Designing a minibinder against a DUF1566 domain-containing protein

The target is a DUF1566 domain-containing protein from Hyphomicrobiales.

Target sequence: MRSSILSTLFLSFLLPVSAHAACITPDGAGFVLQGDEATSREHGLTWKRCAIGMEWDAGAQTCSGAARDLGLNEAIDYAGTKGGGWRVPTGQELETLILDTCEGPKIDSVAFPNIAATDFGDGALFWTSSEAMPDMFYFFDFTNGFFDMHSQGFHLSVLLVKDSARR

Starting binder, 76 residues: MRIRKLPDVSPETQKRIVFGKLREWLEDKGIDPSKGLTEEQQKQSVEFIIQAYEFLFDVEVSEEDAQELLKEFLAQ

The two are predicted to dock like this:
Amino acid sequence: MRSSILSTLFLSFLLPVSAHAACITPDGAGFVLQGDEATSREHGLTWKRCAIGMEWDAGAQTCSGAARDLGLNEAIDYAGTKGGGWRVPTGQELETLILDTCEGPKIDSVAFPNIAATDFGDGALFWTSSEAMPDMFYFFDFTNGFFDMHSQGFHLSVLLVKDSARR
Amino acid sequence: MRIRKLPDVSPETQKRIVFGKLREWLEDKGIDPSKGLTEEQQKQSVEFIIQAYEFLFDVEVSEEDAQELLKEFLAQ
């Protein structure tokens, strides 16, 4: 639904501000970073900083290796065997990671280093557990900045999430 | 939950995307559309086409148009 309120606010906010306003240079500020975990300051969620299959390199402060792309059910099973409350995020949970970056992937690359493809590759496609249609599940493309859907058997990357410890 | 739709693309490109999703959905259920669809599978595929256009592109497709699209899909 287009909002008439945008028209009534004098075109001043519609053109110069809304076109390029407030893109973000990643700085990790939305997170408390502790080793291989990123705890959101706003959303009560704690994330693994590396995709499944990658390894946290404490010396380099980055994720090394390559993501192990999984079918959705495989990712859910993997999270279950890991324990500790880790799970495949819902679409709503994964959406909290989306950052309107000035360049590069649409995620905070200080908090989540080296997990997304370049802007022009096949994309950095990440599962959610949220069903879009019967047997079709949402995923997010951090390279290109949109949600899409695939069937459960498609192999995509995963960032694990859990509820944050009580503060 | 806020969902960002796919970019605005031509109707022909929309159809190619929807057909790809339909093929993926059928194959994941173990259904080979080249061997024909049961009546129930045809009804489910018509519903799938309608929902996929709505989800991906915010486009309404009538049942009649979705039936024609299914015929075109099966002819490939």

The target's site centres on strands carrying Tyr138 and Gly145 to His150, flanked by loops at Ala132 to Met136 and Ser151 to Phe154, with helical Glu95 nearby. The starting binder met it with an N-terminal loop and two helices. All structures and binding outcomes here were computed, not measured.

Each design was compared with the parent sequence, the best one so far. Mutations always refer to the binder.

Design 1. With Asp28 to Asn in helix 1 and Glu60 to Asp in a loop, predicted affinity was essentially unchanged, and the parent sequence stayed. Asn28 still lay against target Ser151 and added a hydrogen bond to Gln152, without evident benefit. Neither residue at position 60 steadily touched the target.

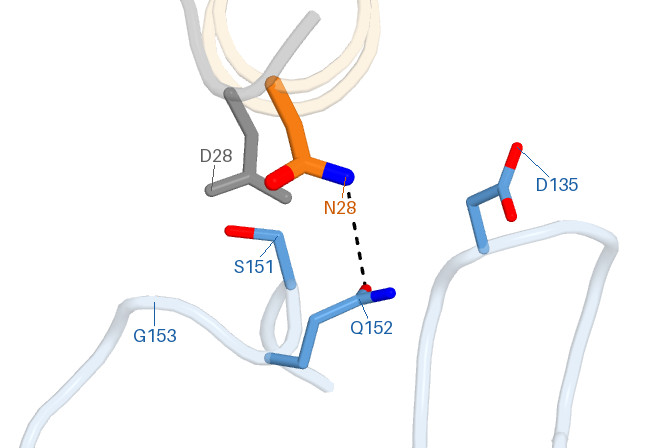
Asp28 to Asn near target Asp135, Ser151, Gln152 and Gly153, with the old side chain gray, the new one orange and target residues blue. In every panel, a dashed line is a polar contact in that particular model; some don't hold up in repeat predictions, and the text doesn't count them.

Design 2. Arg4 to Val, Asp28 to Asn and Gln51 to Leu lowered computed binding and were dropped. Arg4, in the N-terminal loop, had only grazed the target around Phe146, while Asp28 had met target Ser151 and Gln51, in helix 2, Met133. The variant could not be placed reliably, so its contacts offered no explanation.

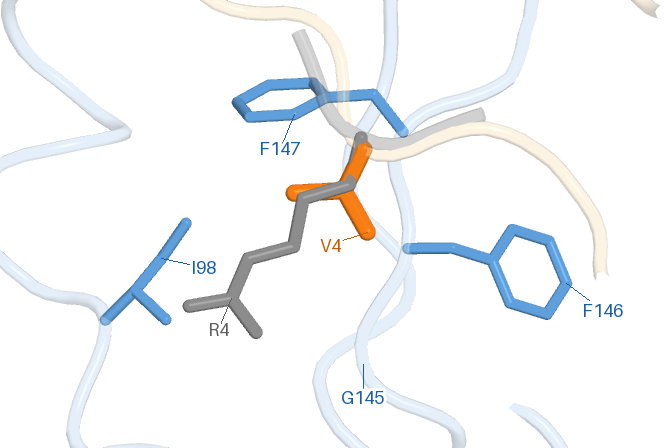
Arg4 to Val near target Ile98, Gly145, Phe146 and Phe147.

Design 3. Met1 to Val and Lys5 to Glu gave what was expected to be a weaker binder, and were discarded. These loop residues had merely brushed target Glu95 and Phe146, respectively. Added negative charge might suit a site with several acidic residues poorly, but no dependable binding mode emerged to check this.

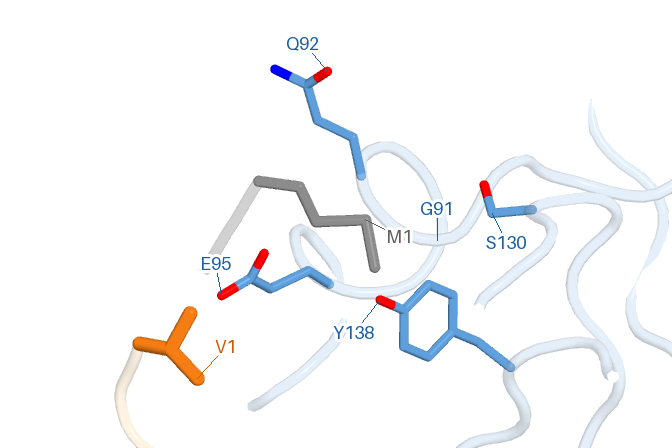
Met1 to Val, overlaid on the parent's pose, near target Gln92, Glu95 and Tyr138.

Design 4. After Ile3 to Glu and Phe48 to Leu, predicted affinity fell sharply, leaving the parent sequence in place. Ile3 had rested against target Tyr138 and Phe147, and Phe48, in helix 2, against Met133 and Met136. The new pose was uncertain. A charge beside the aromatic rings or a smaller side chain over the methionines could each have spoiled hydrophobic packing.

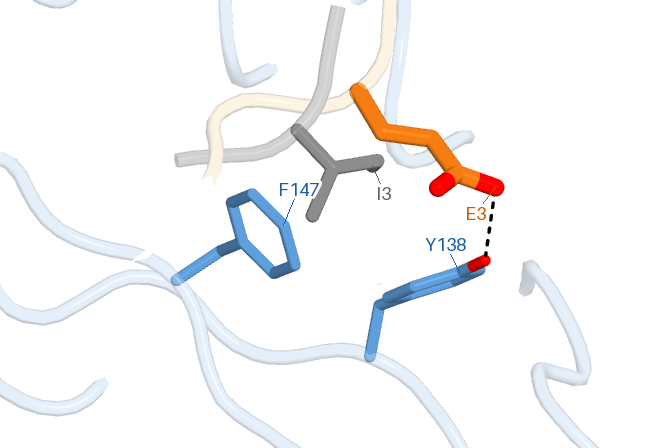
Ile3 to Glu beside target Tyr138 and Phe147.

Design 5. Arg4 to Val, Gln44 to Ala and Leu56 to Tyr raised predicted affinity greatly, and this became the parent sequence. Val4 settled against target Phe146 and Asp148 and formed a backbone hydrogen bond with Phe147, as did binder Arg2. Valine favors extended backbones, which may have helped this strand-like pairing. In helix 2, Tyr56 kept leucine's contact with target Met149 and added a hydrogen bond to Asp148, while position 44 made no lasting contact. Binder Met1 also engaged the target, although Lys21 lost its salt bridge to Asp148. No single mutation could be credited.

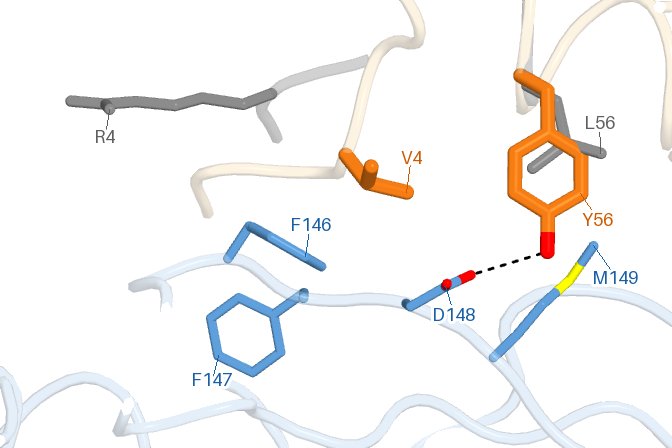
Arg4 to Val and Leu56 to Tyr, with the old binder overlaid on the new pose, along target Phe146 to Met149.

Design 6. Computed binding went down steeply with Arg2 to Tyr, Glu24 to Leu and Phe55 to Asp, and none was kept. The model found no trustworthy pose. Arg2 had bonded through its backbone, but Glu24, in helix 1, had hydrogen-bonded to target His150 and Ser151, which leucine's side chain cannot do. Phe55, in helix 2, had covered target Tyr138, Asp148 and Met149, where another acid would probably be repelled.

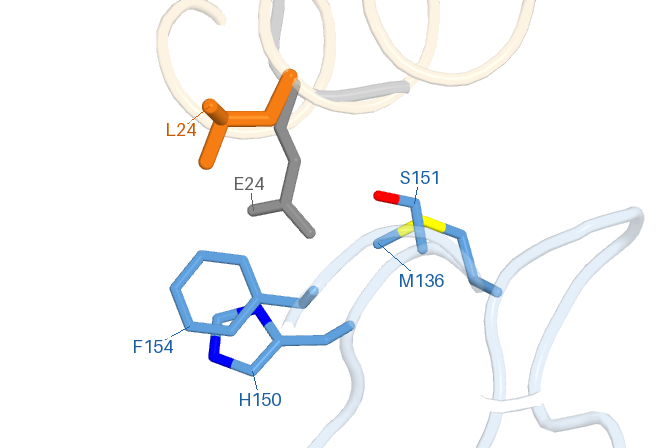
Glu24 to Leu, overlaid on the parent's pose, near target His150, Ser151 and Phe154.

Design 7. Val4 to Arg, Asp28 to Asn and Tyr56 to Leu produced a much weaker predicted binder, which was set aside. Arg4 kept the backbone bond to target Phe147 but lost valine's packing. Asn28 lacked the bonds that Asp28 now made to the backbone of target Gln152 and Gly153, and Leu56 could not bond to Asp148. Binder Lys21 regained its salt bridge, evidently without making up the loss.

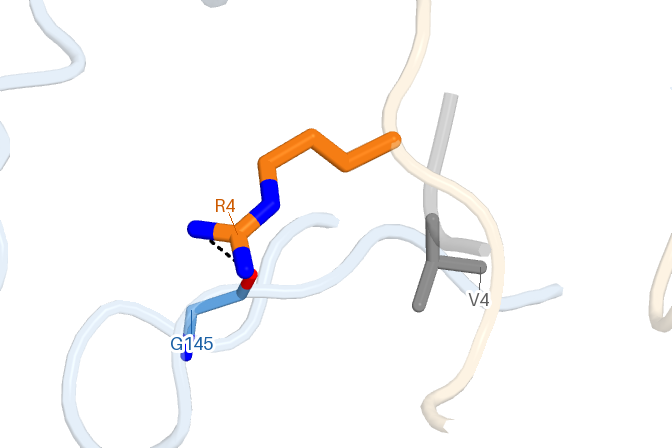
Val4 to Arg, with the old binder overlaid on the new pose, near target Gly145.

Design 8. Predicted affinity rose with Ile3 to Val and Val61 to Pro, and both were carried forward. Val3 touched target Tyr138 just as isoleucine had, and loop position 61 stayed clear of the interface. The contacts did not explain the gain, though proline may have stiffened its loop.

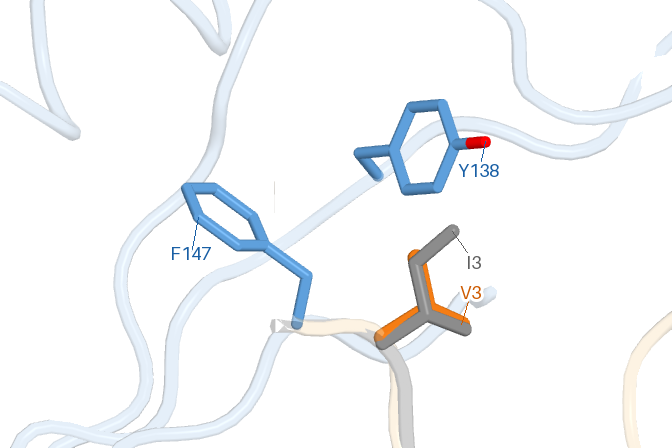
Ile3 to Val beside target Tyr138 and Phe147.

Design 9. Val3 to Ile, Val4 to Arg and Gln51 to Leu left computed binding about level, so the parent sequence stood. Ile3 still met target Tyr138, and Leu51 reached Pro134 as well as Met133. Arg4 kept the backbone pairing, lay against target Phe146 and formed a salt bridge with Asp148. Arginine was thus tolerated with Tyr56 present, hinting that losing the tyrosine mattered in Design 7.

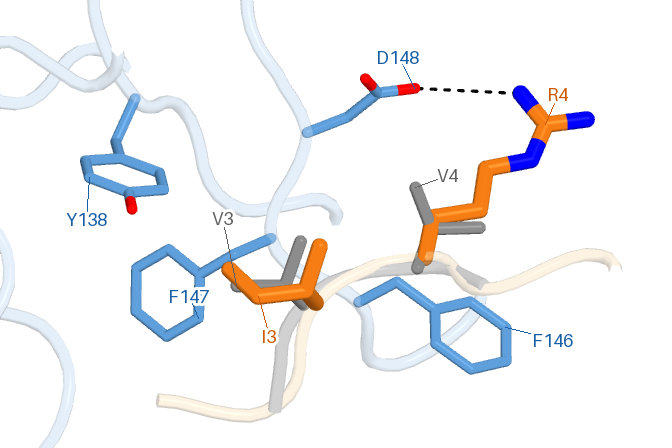
Val4 to Arg and Val3 to Ile near target Tyr138, Phe146, Phe147 and Asp148.

Design 10. Lys29 to Glu, Gln51 to Met and Ala52 to Leu cut predicted affinity severely and were not retained. Lys29, in helix 1, had formed a salt bridge with target Asp135, which glutamate would be expected to repel. Positions 51 and 52 had both adjoined target Met133, where a leucine replacing alanine might crowd the fit. Without a credible pose, both explanations remained tentative.

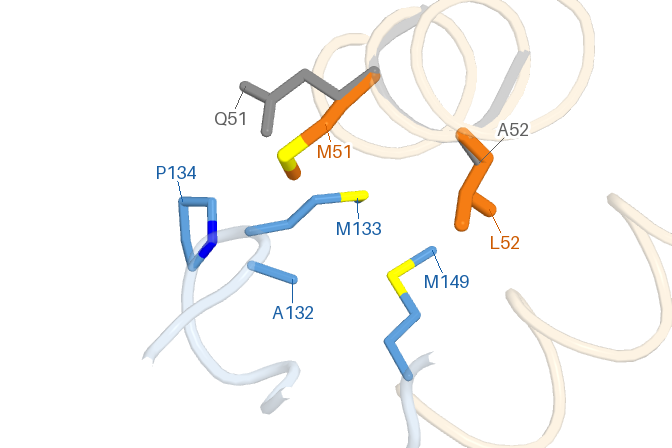
Gln51 to Met and Ala52 to Leu, overlaid on the parent's pose, near target Ala132, Met133, Pro134 and Met149.

Design 11. The design with Lys29 to Glu and Phe55 to Ala was expected to be a far weaker binder, and the parent sequence remained. Its placement was again unreliable. Besides reversing the charge facing target Asp135, it removed the ring covering Tyr138 and Met149, probably leaving a gap that alanine could not fill.

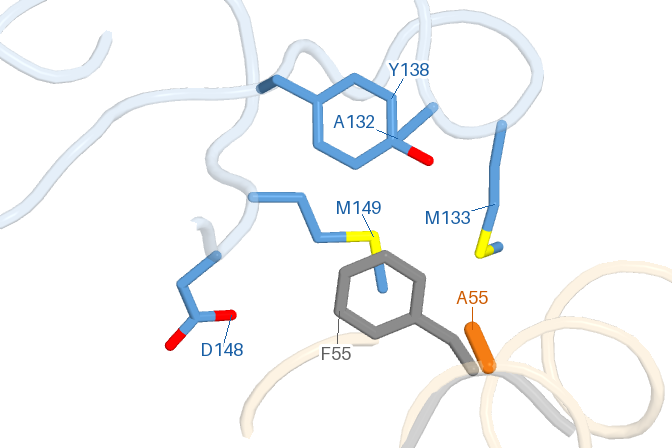
Phe55 to Ala, overlaid on the parent's pose, near target Tyr138, Asp148 and Met149.

Design 12. With Ser10 to Pro and Gln51 to Leu, computed binding went up, making this the new parent sequence. Leu51 extended glutamine's contact with target Met133 to Pro134, a nonpolar pair that should suit leucine. Loop position 10 had no persistent target contact. Since Leu51 had also appeared in Designs 2 and 9 without a net gain, proline or the surrounding sequence may have contributed.

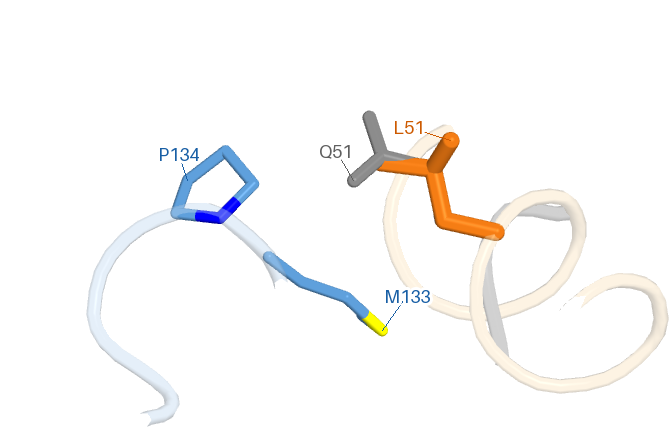
Gln51 to Leu beside target Met133 and Pro134.

Design 13. Predicted affinity fell on changing Val4 to Met, Lys29 to Ser and Tyr56 to Gln, and all were dropped. Met4 preserved the backbone pairing but traded target Asp148 for Asn144. Ser29 lost the salt bridge to target Asp135, and Gln56 only skimmed Asp148, giving up tyrosine's hydrogen bond and packing. New contacts from binder Lys21 and Trp25 apparently did not compensate.

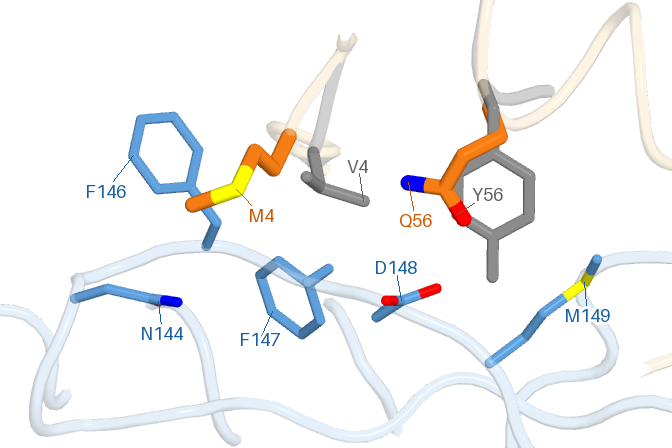
Val4 to Met and Tyr56 to Gln near target Asn144 and Phe146 to Met149.

Design 14. Asp28 to Tyr, Leu51 to Thr and Phe55 to Met sent computed binding far down, so the parent sequence was kept. Tyr28 touched more of the target loops and bonded to Gln152, but lost aspartate's bond to the Gly153 backbone. Thr51 no longer reached target Pro134, and Met55 lost contact with Asp148. Poorer packing along helix 2 may have outweighed anything the tyrosine added.

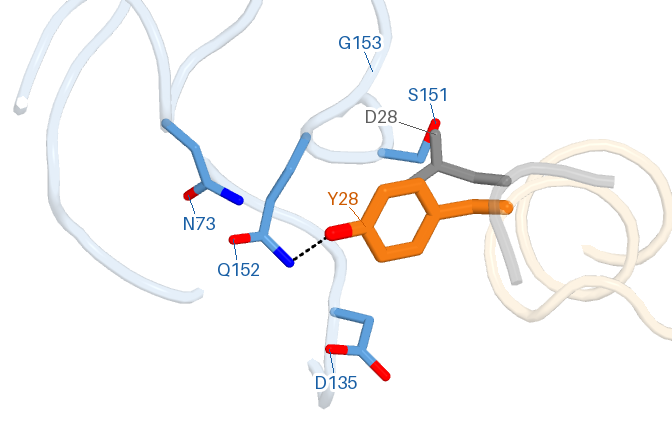
Asp28 to Tyr near target Asp135, Ser151, Gln152 and Gly153.

Design 15. Glu24 to Pro and Tyr56 to Leu caused a large drop in predicted affinity and were discarded. Pro24 still touched target His150 but made none of glutamate's hydrogen bonds, and proline may also have distorted helix 1. Leu56 retained only target Met149. Once more, binder Lys21 paired with target Asp148 when the tyrosine was gone, without rescuing the design.

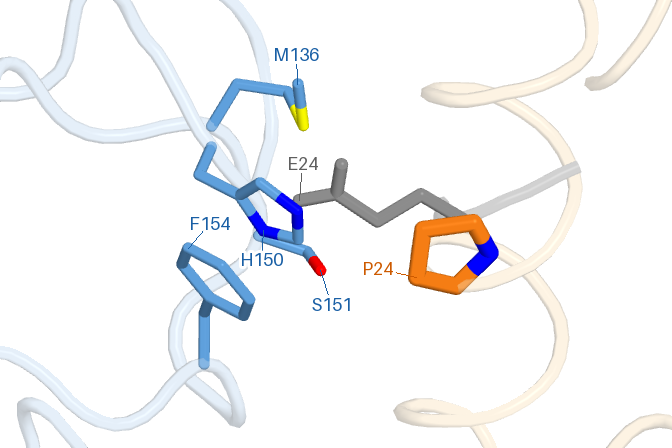
Glu24 to Pro near target Met136, His150, Ser151 and Phe154.

Design 12 was the best overall, with a confidently modelled interface and much higher predicted affinity than the start. It carried Ile3 to Val, Arg4 to Val, Ser10 to Pro, Gln44 to Ala, Gln51 to Leu, Leu56 to Tyr and Val61 to Pro.

Final sequence: MRVVKLPDVPPETQKRIVFGKLREWLEDKGIDPSKGLTEEQQKASVEFIILAYEFYFDVEPSEEDAQELLKEFLAQ

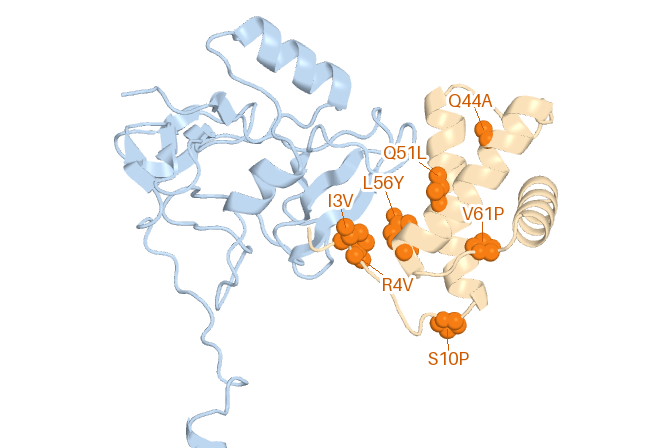
The final complex, with the target pale blue, the binder pale orange and side chains that differ from the start as orange spheres.

The predictions favor a binder whose N-terminal backbone, at positions 2 and 4, pairs with target Phe147, with Met1 and a nonpolar residue at position 3 near the aromatic patch. Position 4 accommodated valine or arginine when Tyr56 was present. On helix 1, they favor polar partners: Lys21 and Glu24 for target His150 and its neighbors, Asp28 for the Ser151 loop and positive Lys29 for Asp135, with Trp25 covering Met136. On helix 2, they favor hydrophobic Phe48 and Leu51 over target Met133, aromatic Phe55 over Tyr138 and Met149, and Tyr56, which both packs and bonds to Asp148.

Although these mutations were only tried in combination, the predictions argue against acidic residues at binder positions 3, 29 and 55, shrinking the side chains at 48, 55 and 56, and removing the hydrogen-bonding group at 24.